Side-chain changes in a nanobody designed against a HicB antitoxin

The target was a HicB family antitoxin from a type II toxin-antitoxin system of Lactobacillaceae. Its site comprised several strands with neighbouring loops and helical surface.

Target sequence: MSESKFTSYPAVFSQVGHPITVVFPDIPELTVSGENYAEAIVNATTSLKRYLEKNRNSNPSSKPSALKNVRDSFPKNLVQLVAVELNN

Starting nanobody: EVQLQASGGGLVQAGGSLRLSCAASGSLKDYKIMAWYRQSPGKERELVAKSVGGLIFYADSVKGRFTISNDAAKNTVDLQMNSLKPEDTAVYYCNAAKASKDASSPDDNSVWGQGTQVTVSS

The predicted pose of the binder on its target:
């Protein structure tokens, strides 16, 4: 039966220039921007949800990277989990 | 309008190196995203390397072997490919894109170069 599910991916925020850009290391083709961190988070959340919904039938079974591992790879950047609710 | 021209492909033995260049016909100032993709016969185009505002990402299959760089003096985006393997054989495409608030279609925000063939022999 259809169930709601939360899925989260780590996201890396740029620290230079405007607009602020957001990249998901596990989905590098998904790049978004915002005028500030709050807007960038909203845009990243919306775009991640749309991407996962569009690709659920063709998506490889890659797991999201652990937040710690992404922070270790980008120690000078803000790294946060972005969570979305998926409806089946 | 910016136009991109990829060059530097060719035939090389496994273990060898090639340097691809993507020359731009105009300013890349507004293009925060620069990338190299490749496509092998019968497969979908895949990301090889991407630069977003100084953040650099590589496909797992090329990590440690390939390096993307920007040469502002030559107005190029380069891909240095070392330790080449037969599975790296593909047509390589460069791409420049502007960041978008909602990850909209790249047609409005991106430019693609013509492909350059890389063939790696055993």
């Amino acid at each position: 039966m259809s169930e709601s599910k939360f899925t989260s991916y780590p996201a890396v925020f740029s620290q230079v220039g405007h607009p602020i850009t957001v990249v998901f290391p596990d989905i590098p083709e998904l790049t978004v921007s915002g005028e500030n961190y709050a807007e960038a988070i909203v845009n990243a959340t919306t775009s991640l949800k749309r991407y996962l919904e569009k690709n659920r039938n063709s998506n490889p079974s890659s797991k999201p990277s652990a937040l710690k591992n992404v922070r270790d790879s980008f120690p000078k950047n803000l790294v946060q989990l972005v969570a979305v609710e998926l409806n089946n | 309008e910016v136009q991109l021209q990829a060059s530097g492909g060719g035939l090389v033995q496994a273990g060898g190196s090639l340097r691809l260049s993507c020359a731009a016909s105009g300013s890349l100032k507004d293009y925060k995203i620069m990338a190299w993709y490749r496509q092998s016969p019968g497969k979908e185009r895949e990301l090889v390397a991407k630069s977003v505002g100084g953040l650099i990402f590589y496909a797992d299959s090329v990590k440690g072997r390939f390096t993307i760089s920007n040469d502002a003096a030559k107005n190029t985006v380069d891909l240095q490919m070392n330790s080449l393997k037969p599975e790296d054989t593909a047509v390589y495409y460069c791409n420049a894109a502007k960041a978008s608030k909602d990850a909209s279609s790249p047609d409005d925000n991106s430019v693609w170069g013509q492909g350059t063939q890389v063939t790696v022999s055993s």

Numbering ran sequentially along each chain rather than by an antibody scheme. Every structure and outcome was computed, and none came from an assay.

Initially, the nanobody's second binding loop, CDR2, lay against target V12, V23, P25 and F74, while its third, CDR3, met target S33 and E39. All changes were made in the binder, and each variant was compared with the parent sequence, the best design up to that point.

The first variant combined I33T, F57M and S100L. I33 had touched target T31, F57 target V23, P25 and F74, and S100 the backbone of target S33. In the model, binding appeared no better or worse, and the parent sequence stayed. The threonine hydrogen-bonded to target T31, the methionine kept the ring's partners, and the leucine added contacts, but binder K101 lost its salt bridge to target E39. Gains and losses may have cancelled.

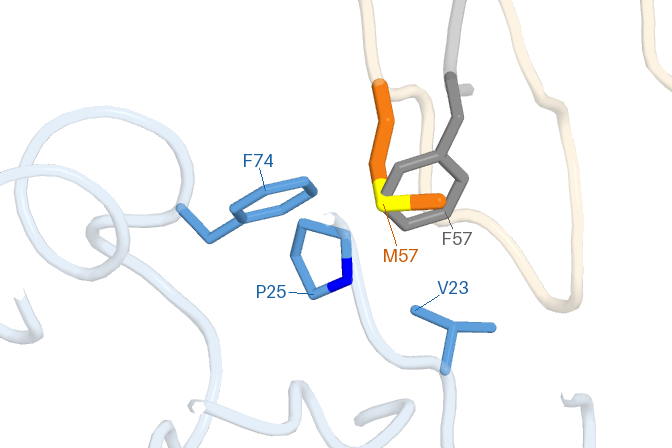
F57M beside target V23, P25 and F74, with the old side chain gray, the new one orange and target residues blue. These views use one predicted model apiece and draw its polar contacts as dashes; only those that persist from model to model count as bonds in the text.

Next came L55I, F57V and D102E. L55 had rested on target V12, S14 and F74, F57 on the adjoining patch, and D102 had grazed target S47 and R50. Following these changes, predicted binding was stronger, and all three were kept. I55 additionally reached target F13 and V23, while V57 exchanged target F74 for P28. The branched pair may have fitted this hydrophobic surface better, although no change was isolated.

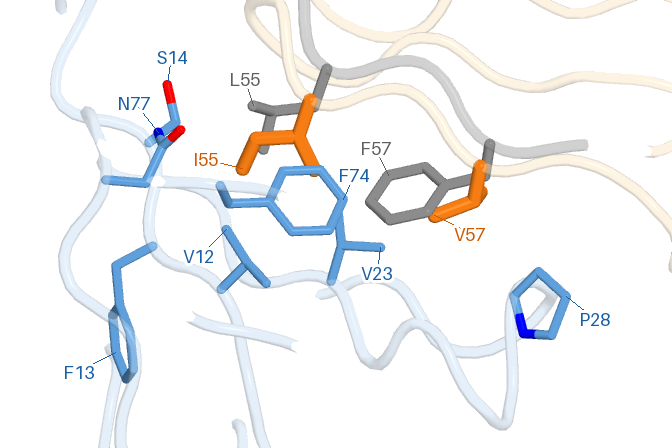
L55I and F57V among target V12, F13, V23, P28 and F74.

A103N replaced an alanine lying loosely against target L30 to V32 and S47. It left the complex's predicted stability about the same and was not kept. The asparagine touched target L30 and bonded to the T31 backbone, perhaps only repaying the cost of shedding water.

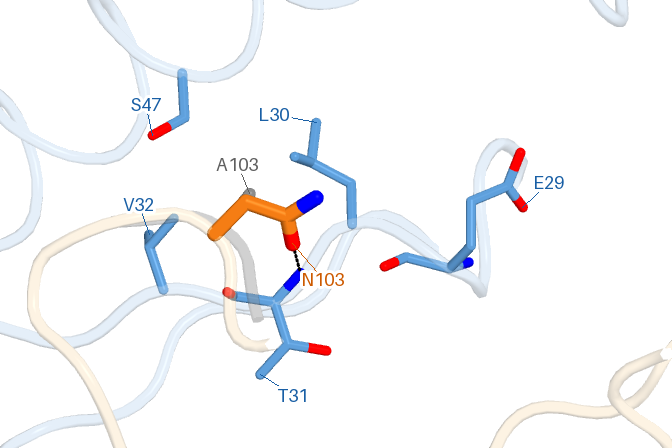
A103N near target L30, T31 and S47.

I33V and I55V shortened two isoleucines, one on target T31 and one on the patch around target V12. The computed effect was neutral, and neither was adopted. V33 scarcely reached its partner, and V55 lost target F13 and S14 but held V12, V23 and F74, suggesting that the lost contacts were dispensable.

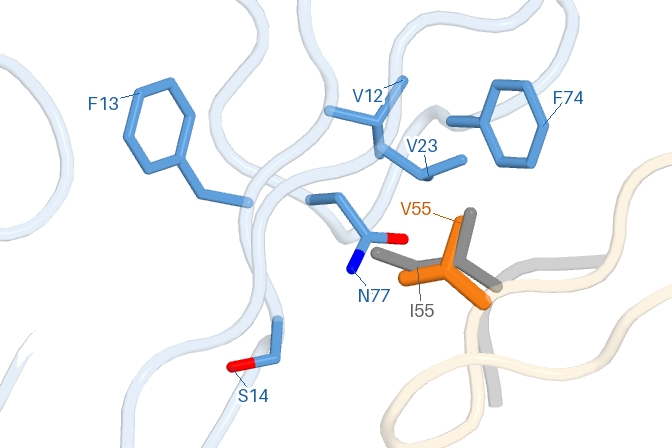
I55V with target V12, F13, S14, V23 and F74.

I55D, S100I and K101H altered that same patch contact, a backbone link to target S33 and the salt bridge to target E39. They were predicted to be highly detrimental and were dropped. The binder could not be placed reliably. Burying aspartate among hydrophobic residues was a plausible cause, though the other changes may have contributed.

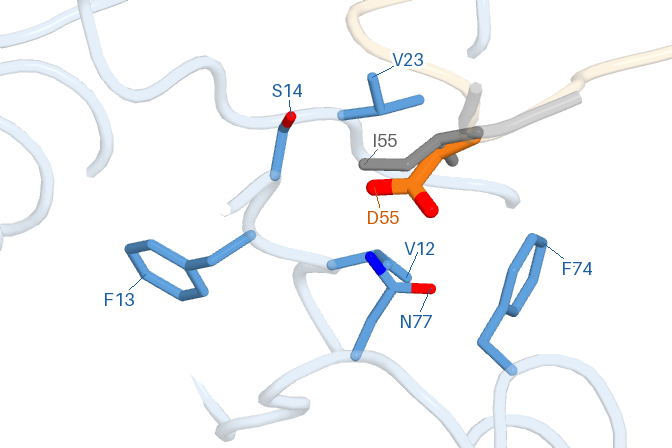
I55D laid onto the parent's pose, near target V12, V23 and F74.

G53T added a side chain where glycine had just brushed target S14. The modelled binder appeared better, and this became the parent sequence. T53 hydrogen-bonded to target T21, which probably outweighed the loss of contact between binder I55 and target F13.

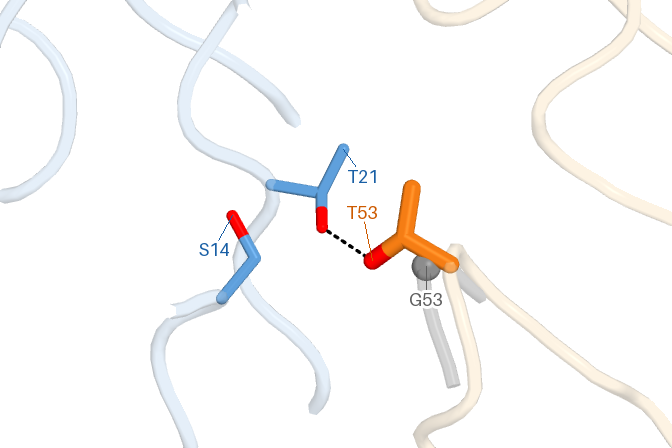
G53T beside target S14 and T21.

V57Y replaced the valine seated on target V23, P25 and P28. Afterwards, predicted binding was much weaker, so valine stayed. Tyrosine bonded to the target F24 backbone but lost V23. Since phenylalanine had reached that residue, the added hydroxyl may have forced the ring into a poorer position.

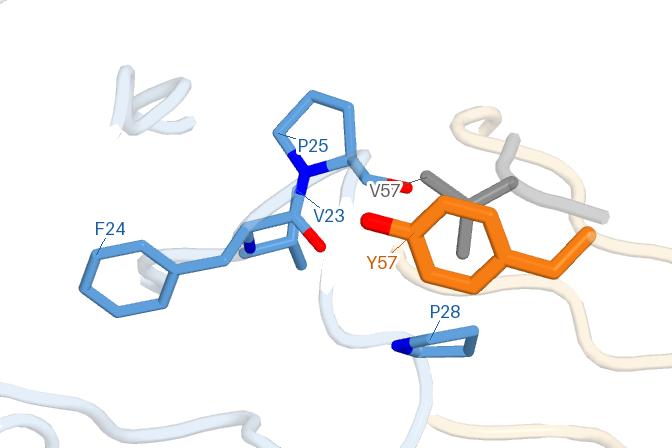
V57Y with target V23, F24, P25 and P28.

I33H and I56M changed one residue resting on target T31 and another skimming target F74. They greatly destabilized the modelled complex and were discarded. Their own contacts were unchanged and offered no explanation. Elsewhere, binder T53 lost its bond to target T21 and binder K101 lost packing, hinting at a wider shift, although binder E102 gained a salt bridge to target R50.

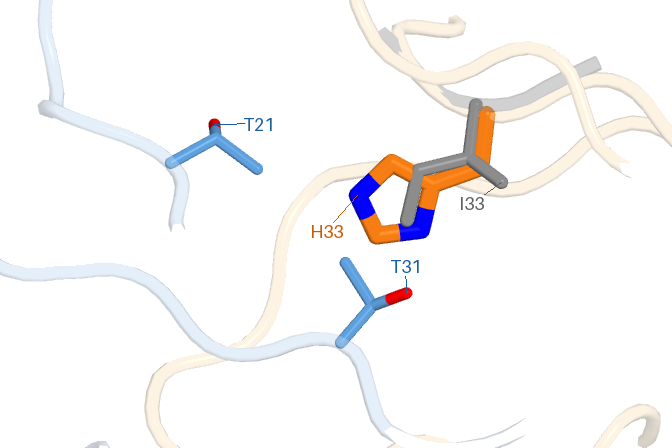
I33H near target T21 and T31.

A99L, A103N and S105A followed. A99 had hardly reached target P19, T21 and S33, the A103 backbone had bonded to target S47, and S105 had no steady partner. The predicted effect was favorable, and all were carried forward. L99 lay against target P19 and T21, and binder K101 and N103 paired backbones with target S33 and T31. Because A103N alone had been neutral earlier, the gain probably involved the leucine or the combination.

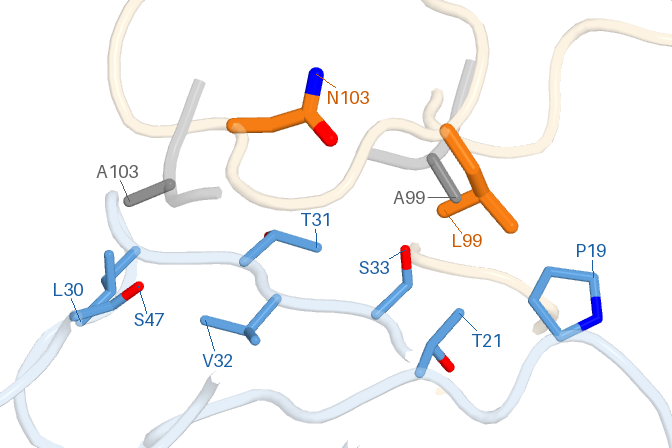
A103N and A99L with target P19, T21, T31 and S33.

I55V, I56L and E102T changed two residues near target F74, along with a glutamate that now touched target L30 and bonded to S47 and R50. They were predicted to be neutral, leaving the parent sequence in place. V55 kept its hydrophobic partners and L56 stayed peripheral. T102 lost the salt bridge, perhaps offset by new contacts from binder S100 and N103.

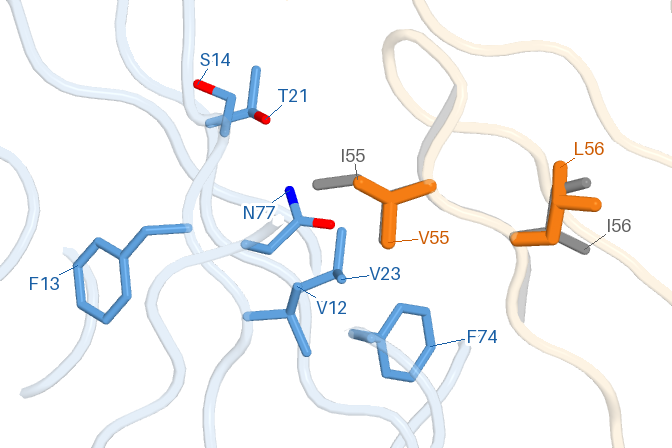
I55V and I56L near target V12, V23 and F74.

I33P and I55E replaced a light contact with target T31 and the isoleucine covering target V12, S14, V23 and F74. In the model the binder appeared far worse, and both were rejected. No dependable arrangement emerged. Charge at binder position 55 was again suspect, but proline could also have distorted the backbone.

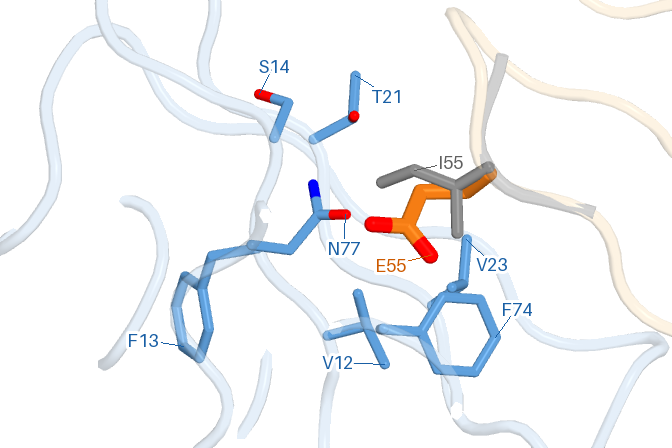
I55E laid onto the parent's pose, near target V12, V23 and F74.

E102K reversed the charge of the residue paired with target R50. Following this change, the binder was expected to bind more weakly, so glutamate remained. Lysine lost target L30, S47 and R50, and the backbone pairing of binder K101 and N103 disappeared. As uncharged threonine had been tolerated alongside other changes, repulsion from the arginine seemed a likelier cause than the missing salt bridge alone.

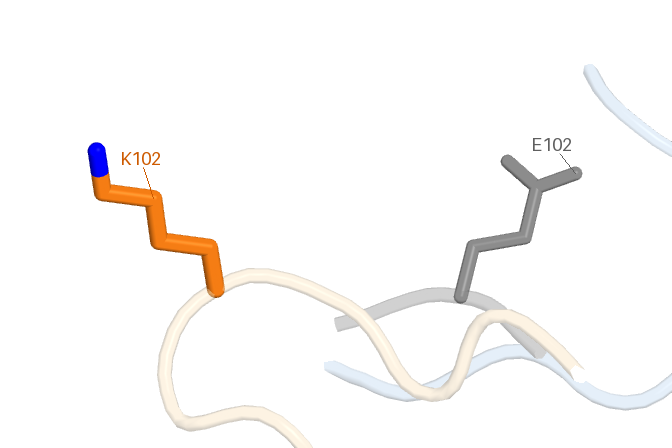
E102K with the old binder laid onto the new pose, and no target residue close enough to draw.

A59P and S104N altered marginal contacts with target P28 and with target E29 and L30, respectively. They left the modelled complex about as stable and were not retained. Both new residues remained at the fringe, apparently contributing little.

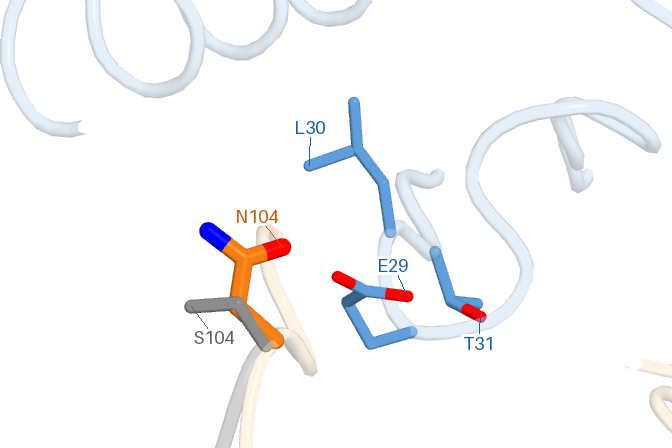
S104N near target E29, L30 and T31.

I56A and S104W replaced residues that had only grazed target F74 and target E29 and L30. The computed effect was favorable, and both entered the parent sequence. A56 stayed peripheral, whereas W104 settled against target L30 and Y51, and binder K63 gained a bond to the target P25 backbone. Surface buried by the large ring was the likely benefit, though the changes were not separated.

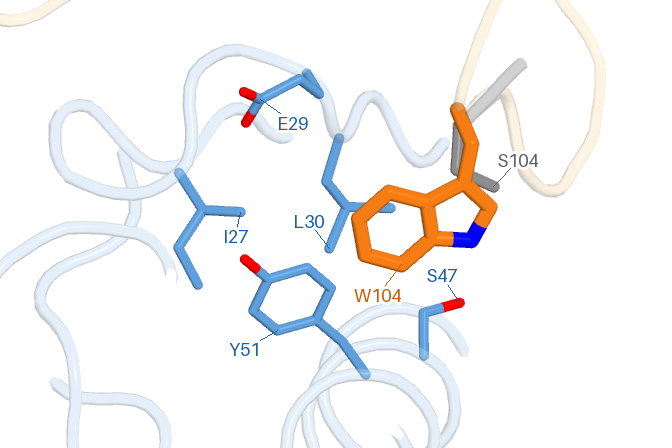
S104W with target L30, S47 and Y51.

I55L, V57F and W104R restored two starting residues on the patch around target V23 and replaced the ring on target L30 and Y51. They were predicted to be strongly detrimental and were set aside. L55 touched only target F74 and N77, F57 took over target V12, and R104 found no lasting partner. Crowding in CDR2 and loss of the tryptophan could both have mattered.

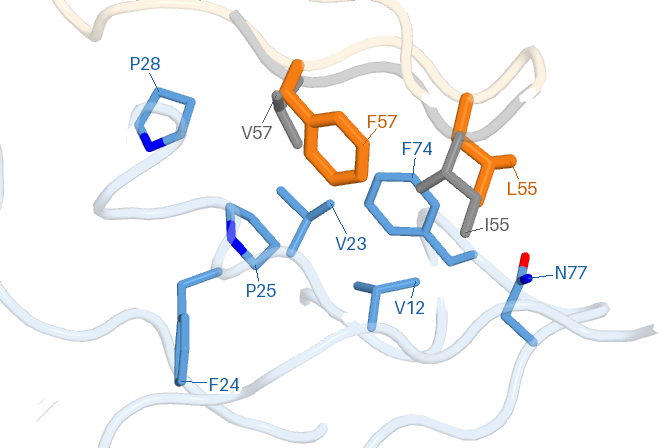
I55L and V57F among target V12, V23, P25, F74 and N77.

I33R, Y58R and S100R replaced residues that had, respectively, rested on target T31, brushed target P25 and P28, and bonded to target S33. The modelled binder appeared much worse, and none was kept. The arginines gained no partners, while binder K50 and K63 lost bonds to the target E29 and P25 backbones. Added bulk and charge may have unsettled the interface.

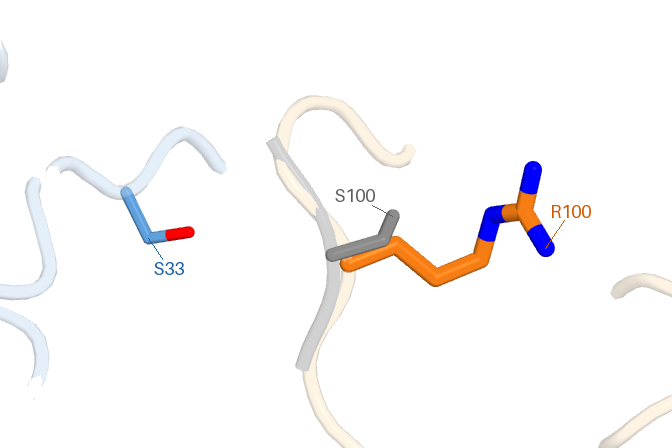
S100R beside target S33.

V57D put a carboxylate where valine had met target V23, P25 and P28. Predicted binding was then far weaker, and valine was retained. The model found no trustworthy placement, plausibly because this nonpolar surface could not compensate for burying a charge.

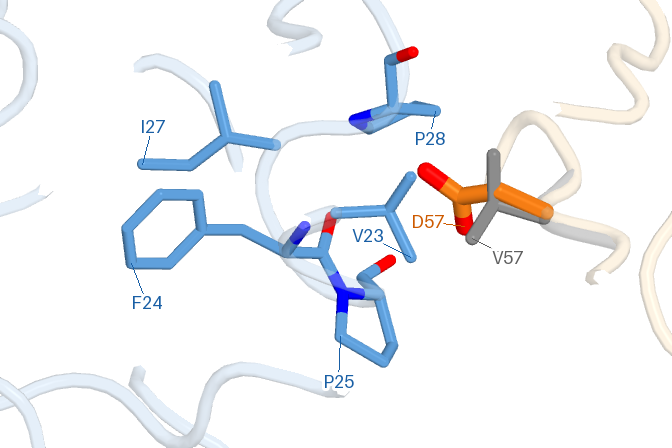
V57D laid onto the parent's pose, near target V23, P25 and P28.

T53V and L99F changed the threonine bonded to target T21 and the leucine on target P19 and T21. They destabilized the predicted complex and were not adopted. F99 additionally reached target S33, but V53, lacking a hydroxyl, lost the hydrogen bond. That loss was a likely cause, although the larger ring could not be excluded.

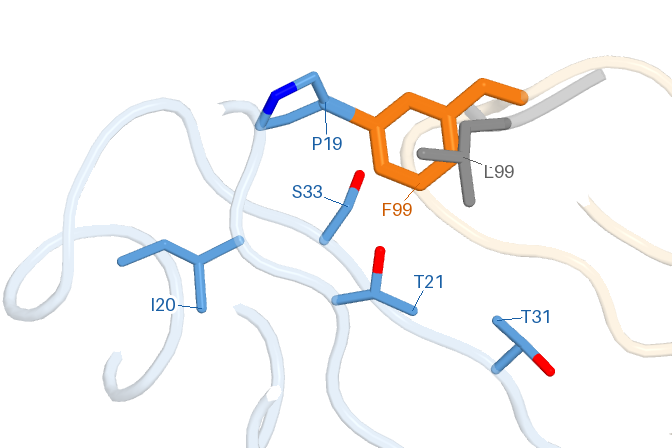
L99F with target P19, T21 and S33.

The best design overall carried G53T, L55I, I56A, F57V, A99L, D102E, A103N, S104W and S105A, and was predicted to bind far better than the start, with a confidently modelled interface.

Final sequence: EVQLQASGGGLVQAGGSLRLSCAASGSLKDYKIMAWYRQSPGKERELVAKSVTGIAVYADSVKGRFTISNDAAKNTVDLQMNSLKPEDTAVYYCNAAKLSKENWAPDDNSVWGQGTQVTVSS

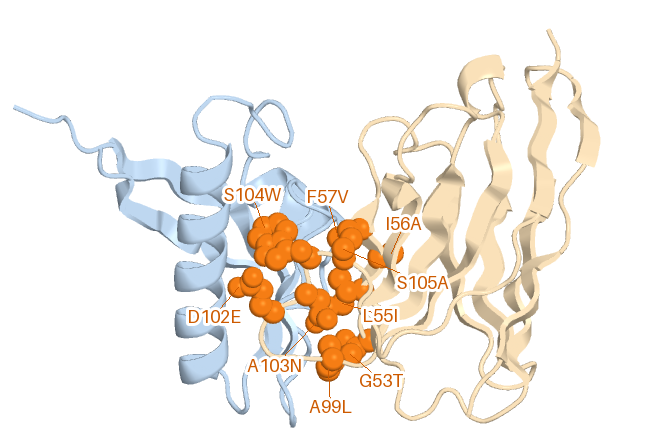
The final complex, with the target pale blue, the binder pale orange and side chains differing from the start as orange spheres.

The predictions favored compact, branched hydrophobic residues at binder positions 55 and 57, covering target V12, V23, P25, P28 and F74, and threonine at binder 53 to bond with target T21. Binder L47, K50 and V52 supported this region but were never varied. In CDR3, the favored combination had leucine at 99 on target P19 and T21, backbone pairing with target T31 and S33, glutamate at 102 facing target R50, and tryptophan at 104 on target L30 and Y51.

The predictions argued directly against tyrosine or aspartate at binder 57 and lysine at 102. Less certainly, because these came with other changes, they disfavored acids at 55, valine at 53, arginine at 104, and histidine, proline or arginine at 33.